Reading a predicted interface: a minibinder on a phage protein

The surface that the binder covers is a broad patch where two target strands lie beside helices, oily in the middle and dotted with charged side chains around the rim. The target is an HK97 gp10 family phage protein from bacteria, and the binder is a minibinder of 63 residues. Both chains are numbered from their first residue.

Target sequence: MKVEMKLRGVDDVMRTLQSLPAEVVSKRGGPVKTALARGARYLRDRAKENLRATIAQSGDESTGLLVQNVIASRGKPPIGSKGERYLVRVRQKTYTRKGKEPVTTRKTAALKEHGSSHQPATPWLRPAVQQHGQRVIELVSADVVRQIEKVVAKARREGRL

Starting binder sequence: MKKYYYAPDGEVEIGLLMNGPLVLFFVPAPGFLIYAIPENVSEEERKKLEEALEEYFEEKKEE

The predicted pose of the binder on its target:
Amino acid sequence: MKVEMKLRGVDDVMRTLQSLPAEVVSKRGGPVKTALARGARYLRDRAKENLRATIAQSGDESTGLLVQNVIASRGKPPIGSKGERYLVRVRQKTYTRKGKEPVTTRKTAALKEHGSSHQPATPWLRPAVQQHGQRVIELVSADVVRQIEKVVAKARREGRL
Amino acid sequence: MKKYYYAPDGEVEIGLLMNGPLVLFFVPAPGFLIYAIPENVSEEERKKLEEALEEYFEEKKEE
């Protein structure tokens, strides 16, 4: 399933970035990476808020281990692309409760997200994208514009434009 | 049918493609894609972008 949205205000700025001389654009991905990283961390934090609320609702006073391990991590750029990739994910940690089999943070997170025959789902990650995805788009778009404008302004001050 | 392996279950992928127009994308779950494109993309650019998104999201990705 695919859903299309609009990325506002980036057309002219991206054309400007792509038109810069090669010696100025060696870090062309840098502004995009910075903007994406901030967007990913914003989304991560929204997912953590949802997860905390889910834990509070169930009365589960287990450690904050699961929440602590919700991270935004940089991935490799998409193959064959000039882009950036981040993951909002659960860092895998294994732990054992007394007298029980080992469990992991990822398995626990999946159980809360999807539920089971014995436990209703309490989604926390998918709702973060649904509730905040447009805001992430707005933040990334604005930050991409701002970061590229900084690169252009610096290049102008240094006489390279 | 080709498989969509963008991120393991319990992960959300967020990224930017810059091969042509800037594209912001989310993969909130396997088989789901949310993407944002610039307002003023020509029909030709849109078709190329959609083809690139299909190609990119039809194969397993490494982290």
């Amino acid at each position: 399933m695919k859903v299309e949205m609009k990325l506002r205000g980036v057309d002219d700025v991206m054309r400007t970035l792509q038109s810069l001389p090669a010696e100025v654009v060696s870090k062309r991905g840098g502004p995009v990476k910075t903007a994406l990283a901030r967007g990913a961390r914003y989304l991560r934090d929204r997912a953590k808020e949802n997860l905390r609320a889910t834990i509070a609702q169930s009365g589960d006073e287990s450690t904050g281990l699961l929440v602590q391990n919700v991270i935004a991590s940089r991935g490799k750029p998409p193959i064959g692309s000039k882009g950036e990739r981040y993951l909002v994910r659960v860092r895998q940690k294994t732990y054992t409760r007394k007298g029980k089999e080992p469990v992991t943070t990822r398995k626990t997170a999946a159980l809360k997200e999807h539920g089971s025959s014995h436990q209703p789902a309490t989604p926390w990650l998918r709702p973060a994208v649904q509730q905040h995805g447009q805001r992430v788009i707005e933040l990334v778009s604005a930050d991409v514009v701002r970061q590229i404008e900084k690169v252009v302004a610096k290049a102008r001050r240094e006489g390279r434009l | 049918m080709k498989k969509y392996y963008y991120a393991p279950d319990g992960e959300v992928e967020i990224g930017l493609l810059m091969n042509g127009p800037l594209v912001l994308f989310f993969v909130p779950a396997p088989g789901f894609l949310i993407y944002a494109i610039p307002e003023n993309v020509s029909e030709e650019e849109r078709k190329k972008l959609e083809e690139a998104l299909e190609e990119y999201f039809e194969e397993k990705k490494e982290e």

Every structure and every outcome below is a prediction model's opinion of the interface, not a laboratory measurement. Whether any of these designs really binds is unknown.

In the starting model, the binder lines up two of its strands with target strands. Binder strand 3 pairs by backbone H-bonds with the target's M1, V3, M5 and L7, and binder strand 1 does the same with E84, Y86 and V88. Between them, binder side chains such as I14, L24 and F26 rest against oily target residues, including L7, L36 and I137. Around the rim sit salt bridges: binder E13 with target R85, binder E39 with target R8, and binder R46 with target E4.

Each variant below changes the best design so far, called the template. Try to guess each answer before reading it.

Variant 1. What happens when the template takes two mutations, V23P in a loop and F32R on strand 3?

Result: The variant is superior by the score and becomes the new template. V23 has no steady target contact, while P23 lies against the target's M14, L17 and Q18. F32 touches only the target's M1; R32 reaches M1 and V3, and its side chain H-bonds to the backbone of Q130. A likely reason is that arginine can H-bond where phenylalanine cannot, but the two mutations come together, so neither earns the credit alone.

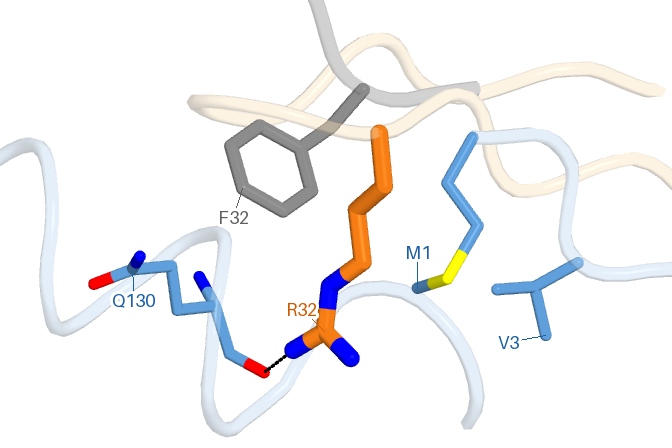
Close-up of F32R with the target's M1, V3 and Q130; the old side chain is gray, the new one orange and the target's residues blue, with the old binder laid onto the new pose. Here and below, any dashes link polar atoms that lie close in one sampled model; the text goes by what most predictions agree on, which may be fewer bonds.

Variant 2. Can V27, in the middle of strand 2, become a long charged residue through V27R?

Result: It comes out far behind in the prediction, and the template stays. V27 sits against the target's I137. With R27 the model finds no placement it trusts, so there are no new contacts to read. The probable trouble is a positive charge placed in oily surroundings.

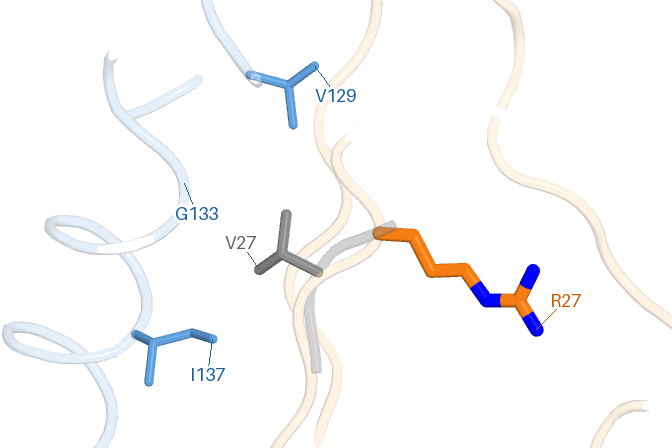
Close-up of V27R near the target's V129, G133 and I137, with the variant laid onto the earlier design's pose.

Variant 3. How does the template take I34V on strand 3 together with E39W in the loop that follows?

Result: This pair is far inferior by the score, so the template is kept. I34 touches the target's M5, G133, Q134 and I137. E39 lies along K6 and R8 and shares a backbone H-bond with L7, though it also sits close to the like-charged D11. The variant has no dependable pose. Tryptophan gives up the negative charge beside K6 and R8, which may matter, but the pair does not show which mutation does the harm.

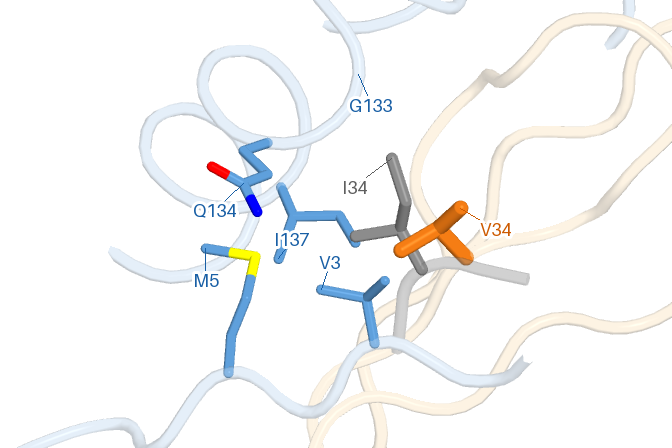
Close-up of I34V near the target's V3, M5, G133, Q134 and I137, with the variant laid onto the earlier design's pose.

Variant 4. Will histidine do the job of glutamate on strand 1, in the single mutation E13H?

Result: No; the variant falls far behind in the prediction and the template is unchanged. E13 forms a salt bridge with the target's R85. H13 still H-bonds to R85 and lies against R85 and L87, but the whole pose shifts: binder I14 loses L43, and binder M18 loses Q18. The likely cost is the full negative charge that glutamate offers to arginine.

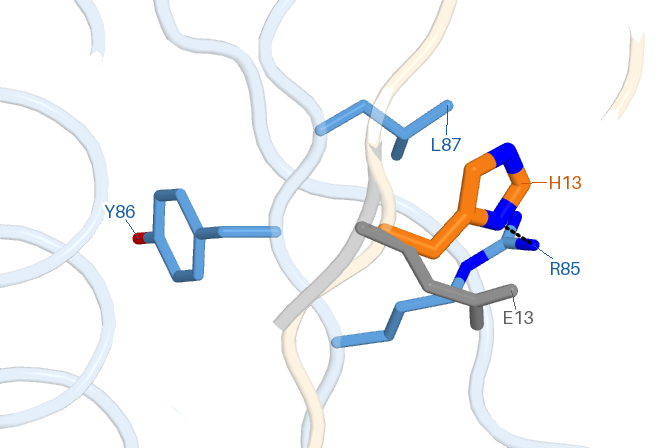
Close-up of E13H with the target's R85, Y86 and L87.

Variant 5. What do M1D at the binder's start, P21A in a loop and F25H on strand 2 do together?

Result: The triple is far inferior by the score and is not carried forward. M1 has no steady target contact and P21 only grazes Q18, whereas F25 fills a pocket of contacts with the target's L7, M14, V140, S141 and V144. No trustworthy pose comes back. Histidine is more polar than phenylalanine, which suits these mostly oily neighbours less well, so F25H is the natural suspect, though not a proven one.

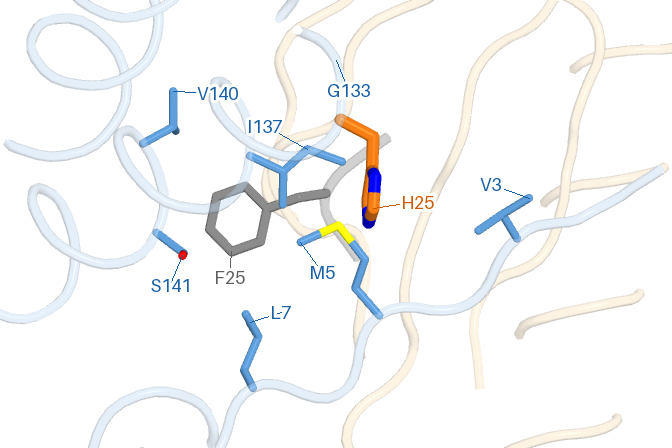
Close-up of F25H near the target's V3, M5, L7, G133, I137, V140 and S141, with the variant laid onto the earlier design's pose.

Variant 6. Does the template accept M1F, V27F on strand 2 and E39K in the loop after strand 3?

Result: It does not, landing far behind in the prediction, and the template holds. M1 makes no steady contact, V27 rests against the target's I137, and E39 sits by K6 and R8. The model offers no firm pose for the replacements. K39 would bring a positive charge to two positive target residues, a plausible source of trouble, but the three mutations cannot be told apart here.

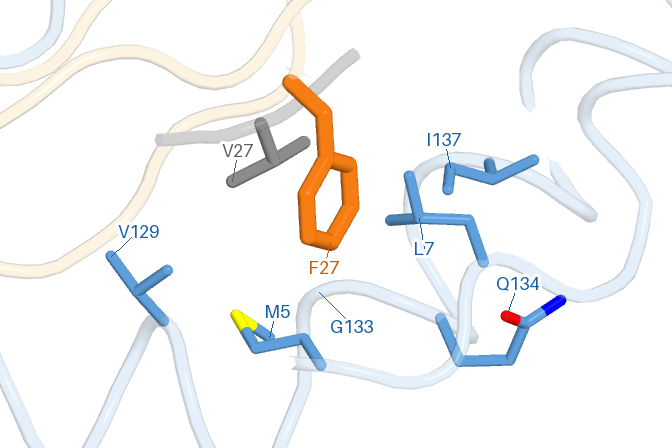
Close-up of V27F with the target's M5, L7, V129, G133, Q134 and I137.

Variant 7. What follows from L16K on strand 1 with R46E and L53Y on the helix?

Result: A far inferior score follows, and the template remains. L16 touches the target's V32 and pairs by backbone with E84; R46 forms a salt bridge with E4; L53 has no steady contact. The prediction loses its grip on the pose. E46 would face the target's E4 with the same charge, which probably hurts, but L16K may weigh as much or more.

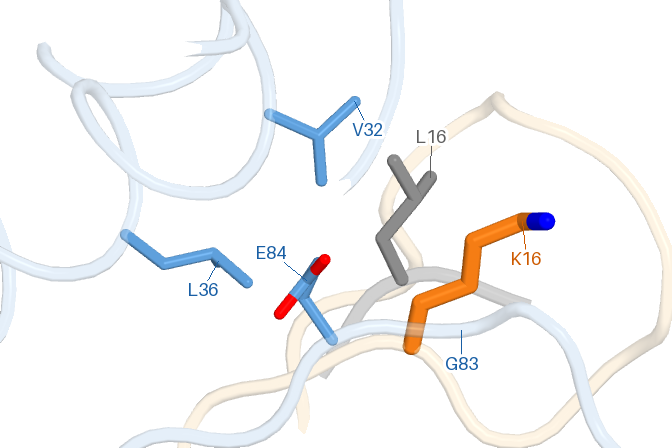
Close-up of L16K with the target's V32, L36, G83 and E84.

Variant 8. Can strand 3 carry L33Y while the loop at the binder's end takes E63N?

Result: The variant comes out far behind, so the template is retained. L33 makes backbone H-bonds with the target's M1 and V3, and E63 has only a marginal contact with I79. No reliable pose is found for Y33 or N63. The contacts do not explain so large a drop, since the listed bonds of L33 belong to its backbone rather than to the side chain that changes.

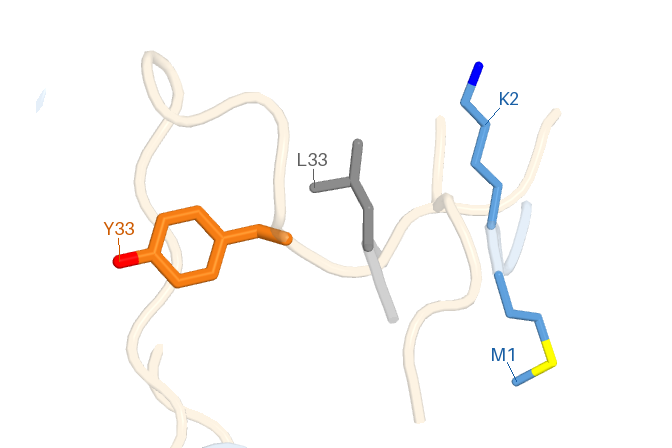
Close-up of L33Y near the target's M1 and K2, with the variant laid onto the earlier design's pose.

Variant 9. How do two loop mutations, P21K and P23Q, fare alongside I37E on strand 3?

Result: They are far inferior by the score, and the template does not change. P21 brushes Q18, P23 lies against the target's M14, L17 and Q18, and I37 sits on E4 while pairing by backbone with M5 and L7. The model cannot place the variant with confidence. E37 would set a negative charge near the target's E4, a reasonable suspect, but this trio leaves the question open.

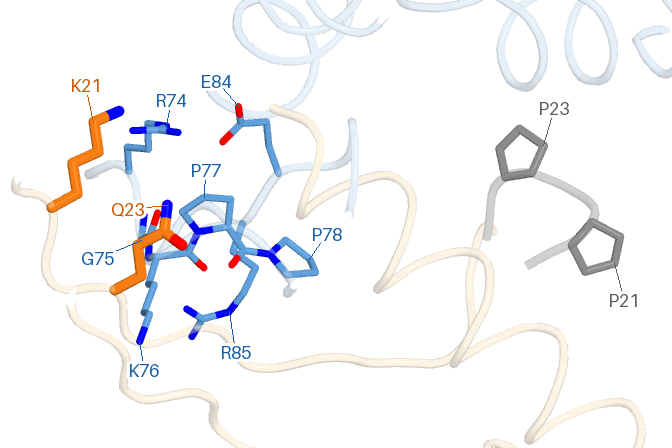
Close-up of P23Q and P21K near the target's R74, G75, K76, P77, P78, E84 and R85, with the variant laid onto the earlier design's pose.

Variant 10. Is there room for a side chain at the loop glycine before strand 3, in G31M?

Result: Apparently not: the variant is far behind in the prediction, and the template stays in place. G31 shares a backbone H-bond with the target's M1. M31 yields no settled pose. Methionine adds bulk where glycine has none, and that may disturb this close approach.

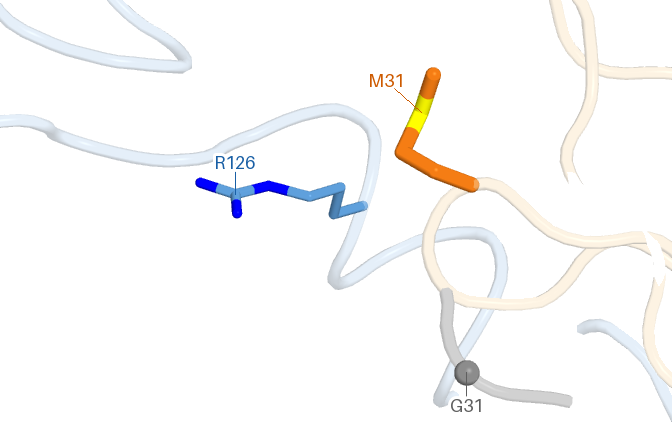
Close-up of G31M near the target's R126, with the variant laid onto the earlier design's pose.

Variant 11. If V27 on strand 2 is cut down to almost nothing by V27G, does the interface hold?

Result: By the score this variant is far inferior, and the template survives. V27 touches the target's I137, and G27 leaves the model without a pose it can stand behind. Glycine has no side chain to offer an oily neighbour, which probably explains part of the loss.

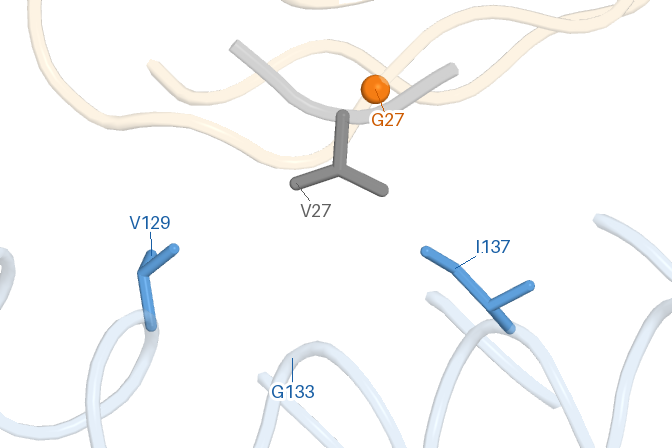
Close-up of V27G with the target's V129, G133 and I137.

Variant 12. What does P28L do, near the end of strand 2?

Result: The variant comes out ahead in the prediction and becomes the new template. Oddly, P28 has only a faint contact with the target's V129, and L28 has no steady one. Elsewhere, binder D9 gains an H-bond to H114 and V27 gains V136, while R32 loses M1, V3 and its H-bond to the backbone of Q130. These mixed changes do not explain the gain.

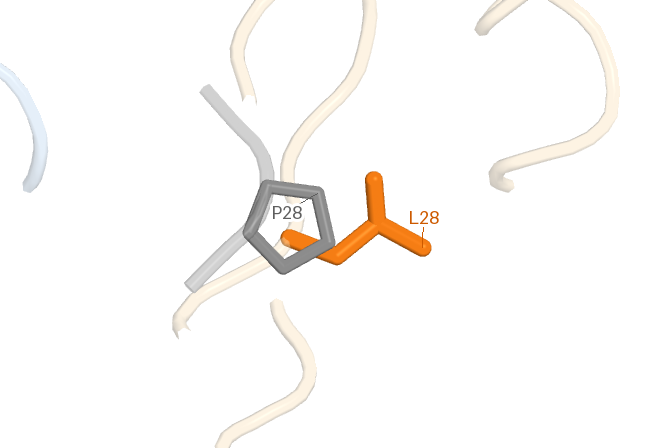
Close-up of P28L, where no target residue is close enough to be drawn.

Variant 13. Can I34 on strand 3 shrink to alanine, I34A, while E63D shortens an acid at the binder's end?

Result: The pair is far inferior by the score, and the template is kept. I34 reaches the target's V3, M5, G133, Q134 and I137; A34 keeps M5 and adds L7, but loses the other four. E63 forms a salt bridge with R85 that D63 does not make. Alanine's smaller oily surface is a likely factor, although E63D changes at the same time.

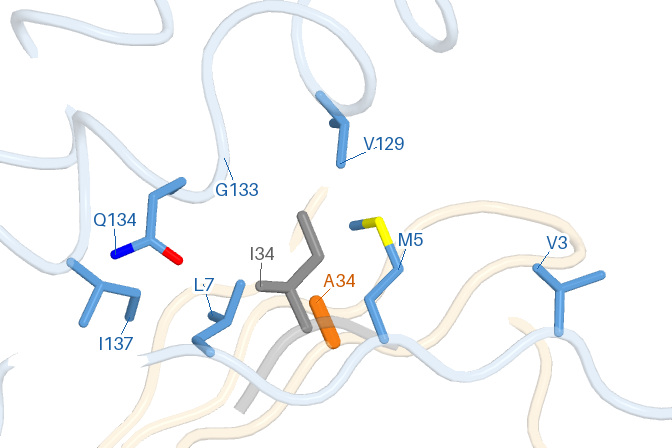
Close-up of I34A with the target's V3, M5, L7, V129, G133, Q134 and I137.

Variant 14. What comes of V12I on strand 1, L33I on strand 3 and E59Y on the helix?

Result: The trio is superior by the score and becomes the new template. V12 already touches the target's L43, L125 and V129; I12 keeps these and adds V88, with the backbone H-bond to V88 intact. I33 repeats the contacts of L33. Y59 still lies against I79 but gives up an H-bond to its backbone. Nearby, I14 gains L36, G39 and Y86, while the salt bridge from E63 to R85 disappears. Isoleucine's extra oily surface at position 12 may help, but the gain belongs to the trio.

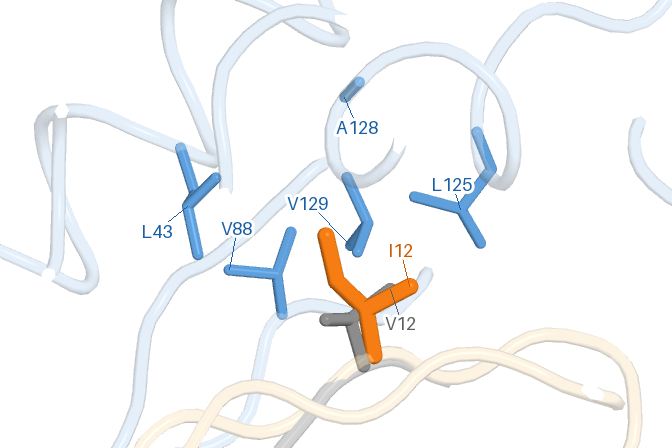
Close-up of V12I with the target's L43, V88, L125, A128 and V129.

Variant 15. Does it matter if L17N on strand 1, L22M in a loop and A29E on strand 2 arrive together?

Result: Hardly; the variant is level with the template by the score, and the template is not replaced. L17 rests on the target's P78, while N17 only skims K82. M22 keeps the contact with R15. E29 keeps V129 and adds R126, whose positive charge suits glutamate. Against that, I14 loses L36 and N40 loses a backbone H-bond to R15. Gains and losses may cancel out.

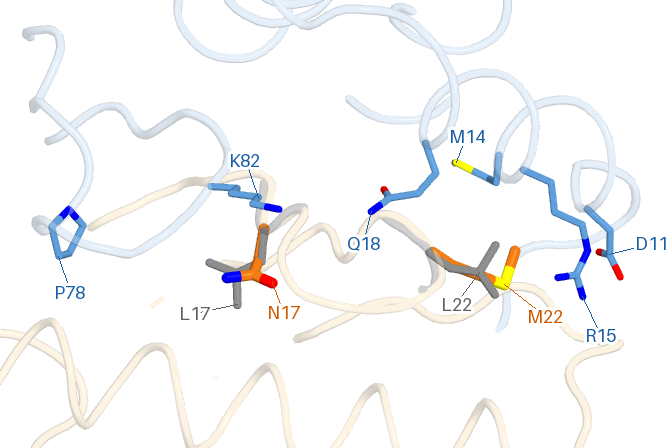
Close-up of L22M and L17N with the target's D11, M14, R15, Q18, P78 and K82.

Variant 16. Now that P23 is in place in its loop, can it be swapped for glycine, P23G?

Result: The swap comes out far behind in the prediction, leaving the template as it is. P23 lies against the target's M14, L17 and Q18; G23 has no steady contact. Binder M18 also loses its backbone H-bond to Q18, and D9 loses its contact with H114. The simplest reading is that glycine lacks the side chain that covers this spot.

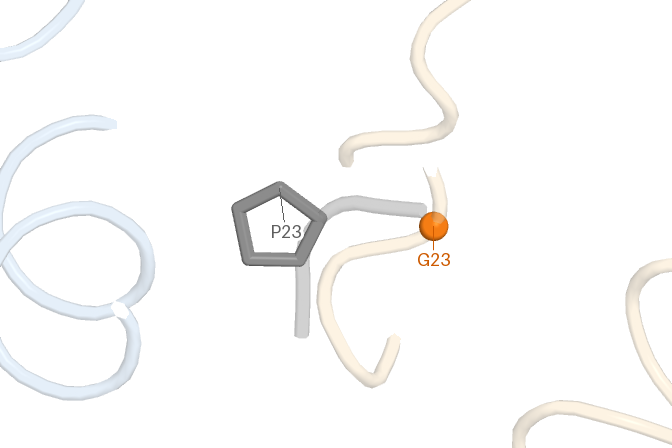
Close-up of P23G, with the old binder laid onto the new pose and no target residue close enough to be drawn.

Variant 17. What does I37E do on strand 3 when it is the only mutation?

Result: On its own it is far inferior by the score, and the template stands. I37 pairs by backbone with the target's M5 and L7. E37 loses that pairing and has just a slight contact with K6, while binder M18 lets go of L17 and Q18. A negative charge close to the target's E4 is the likely problem, and nearby K6 does not make up for it.

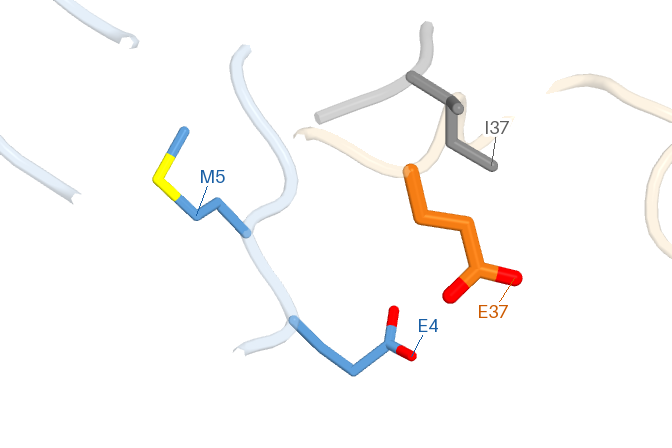
Close-up of I37E with the target's E4 and M5.

The best design overall is therefore the one from variant 14, which carries V12I, P23 in place of V23, P28L, F32R, L33I and E59Y relative to the start. It is far superior to the starting design by the score, and its predicted interface is confident.

Final binder sequence: MKKYYYAPDGEIEIGLLMNGPLPLFFVLAPGRIIYAIPENVSEEERKKLEEALEEYFEYKKEE

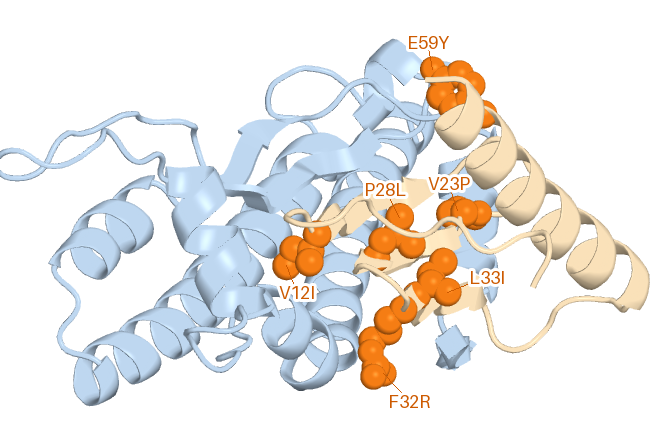
The whole final complex, with the target pale blue, the binder pale orange and the side chains that differ from the start shown as orange spheres.

What does this target want from a binder? The predictions favor an oily centre. Position 27 wants a medium-sized oily side chain: valine stays, while arginine and glycine each fail alone, and phenylalanine fails in company. Position 34 seems to want the full size of isoleucine, and position 25 an aromatic, oily residue, though both lessons rest on combined mutations. Isoleucine at 12 fits the final model well, again as part of a group.

Strand 3 should keep its backbone pairing with the target's M1 to L7. Glycine at 31 and an uncharged residue at 37 are favored; methionine at 31 and glutamate at 37 each fail alone. In the loop, proline at 23 is favored over glycine, against the target's M14, L17 and Q18.

At the rim, charges should match. Glutamate at 13 suits the target's R85 better than histidine does. Keeping glutamate at 39, near R8, and arginine at 46, near E4, looks prudent, though neither is tested alone. Positions 17, 22 and 29 look more forgiving, at least when changed together. Above all, avoid placing charge in the oily centre, trimming side chains that fill it, or setting like charges face to face.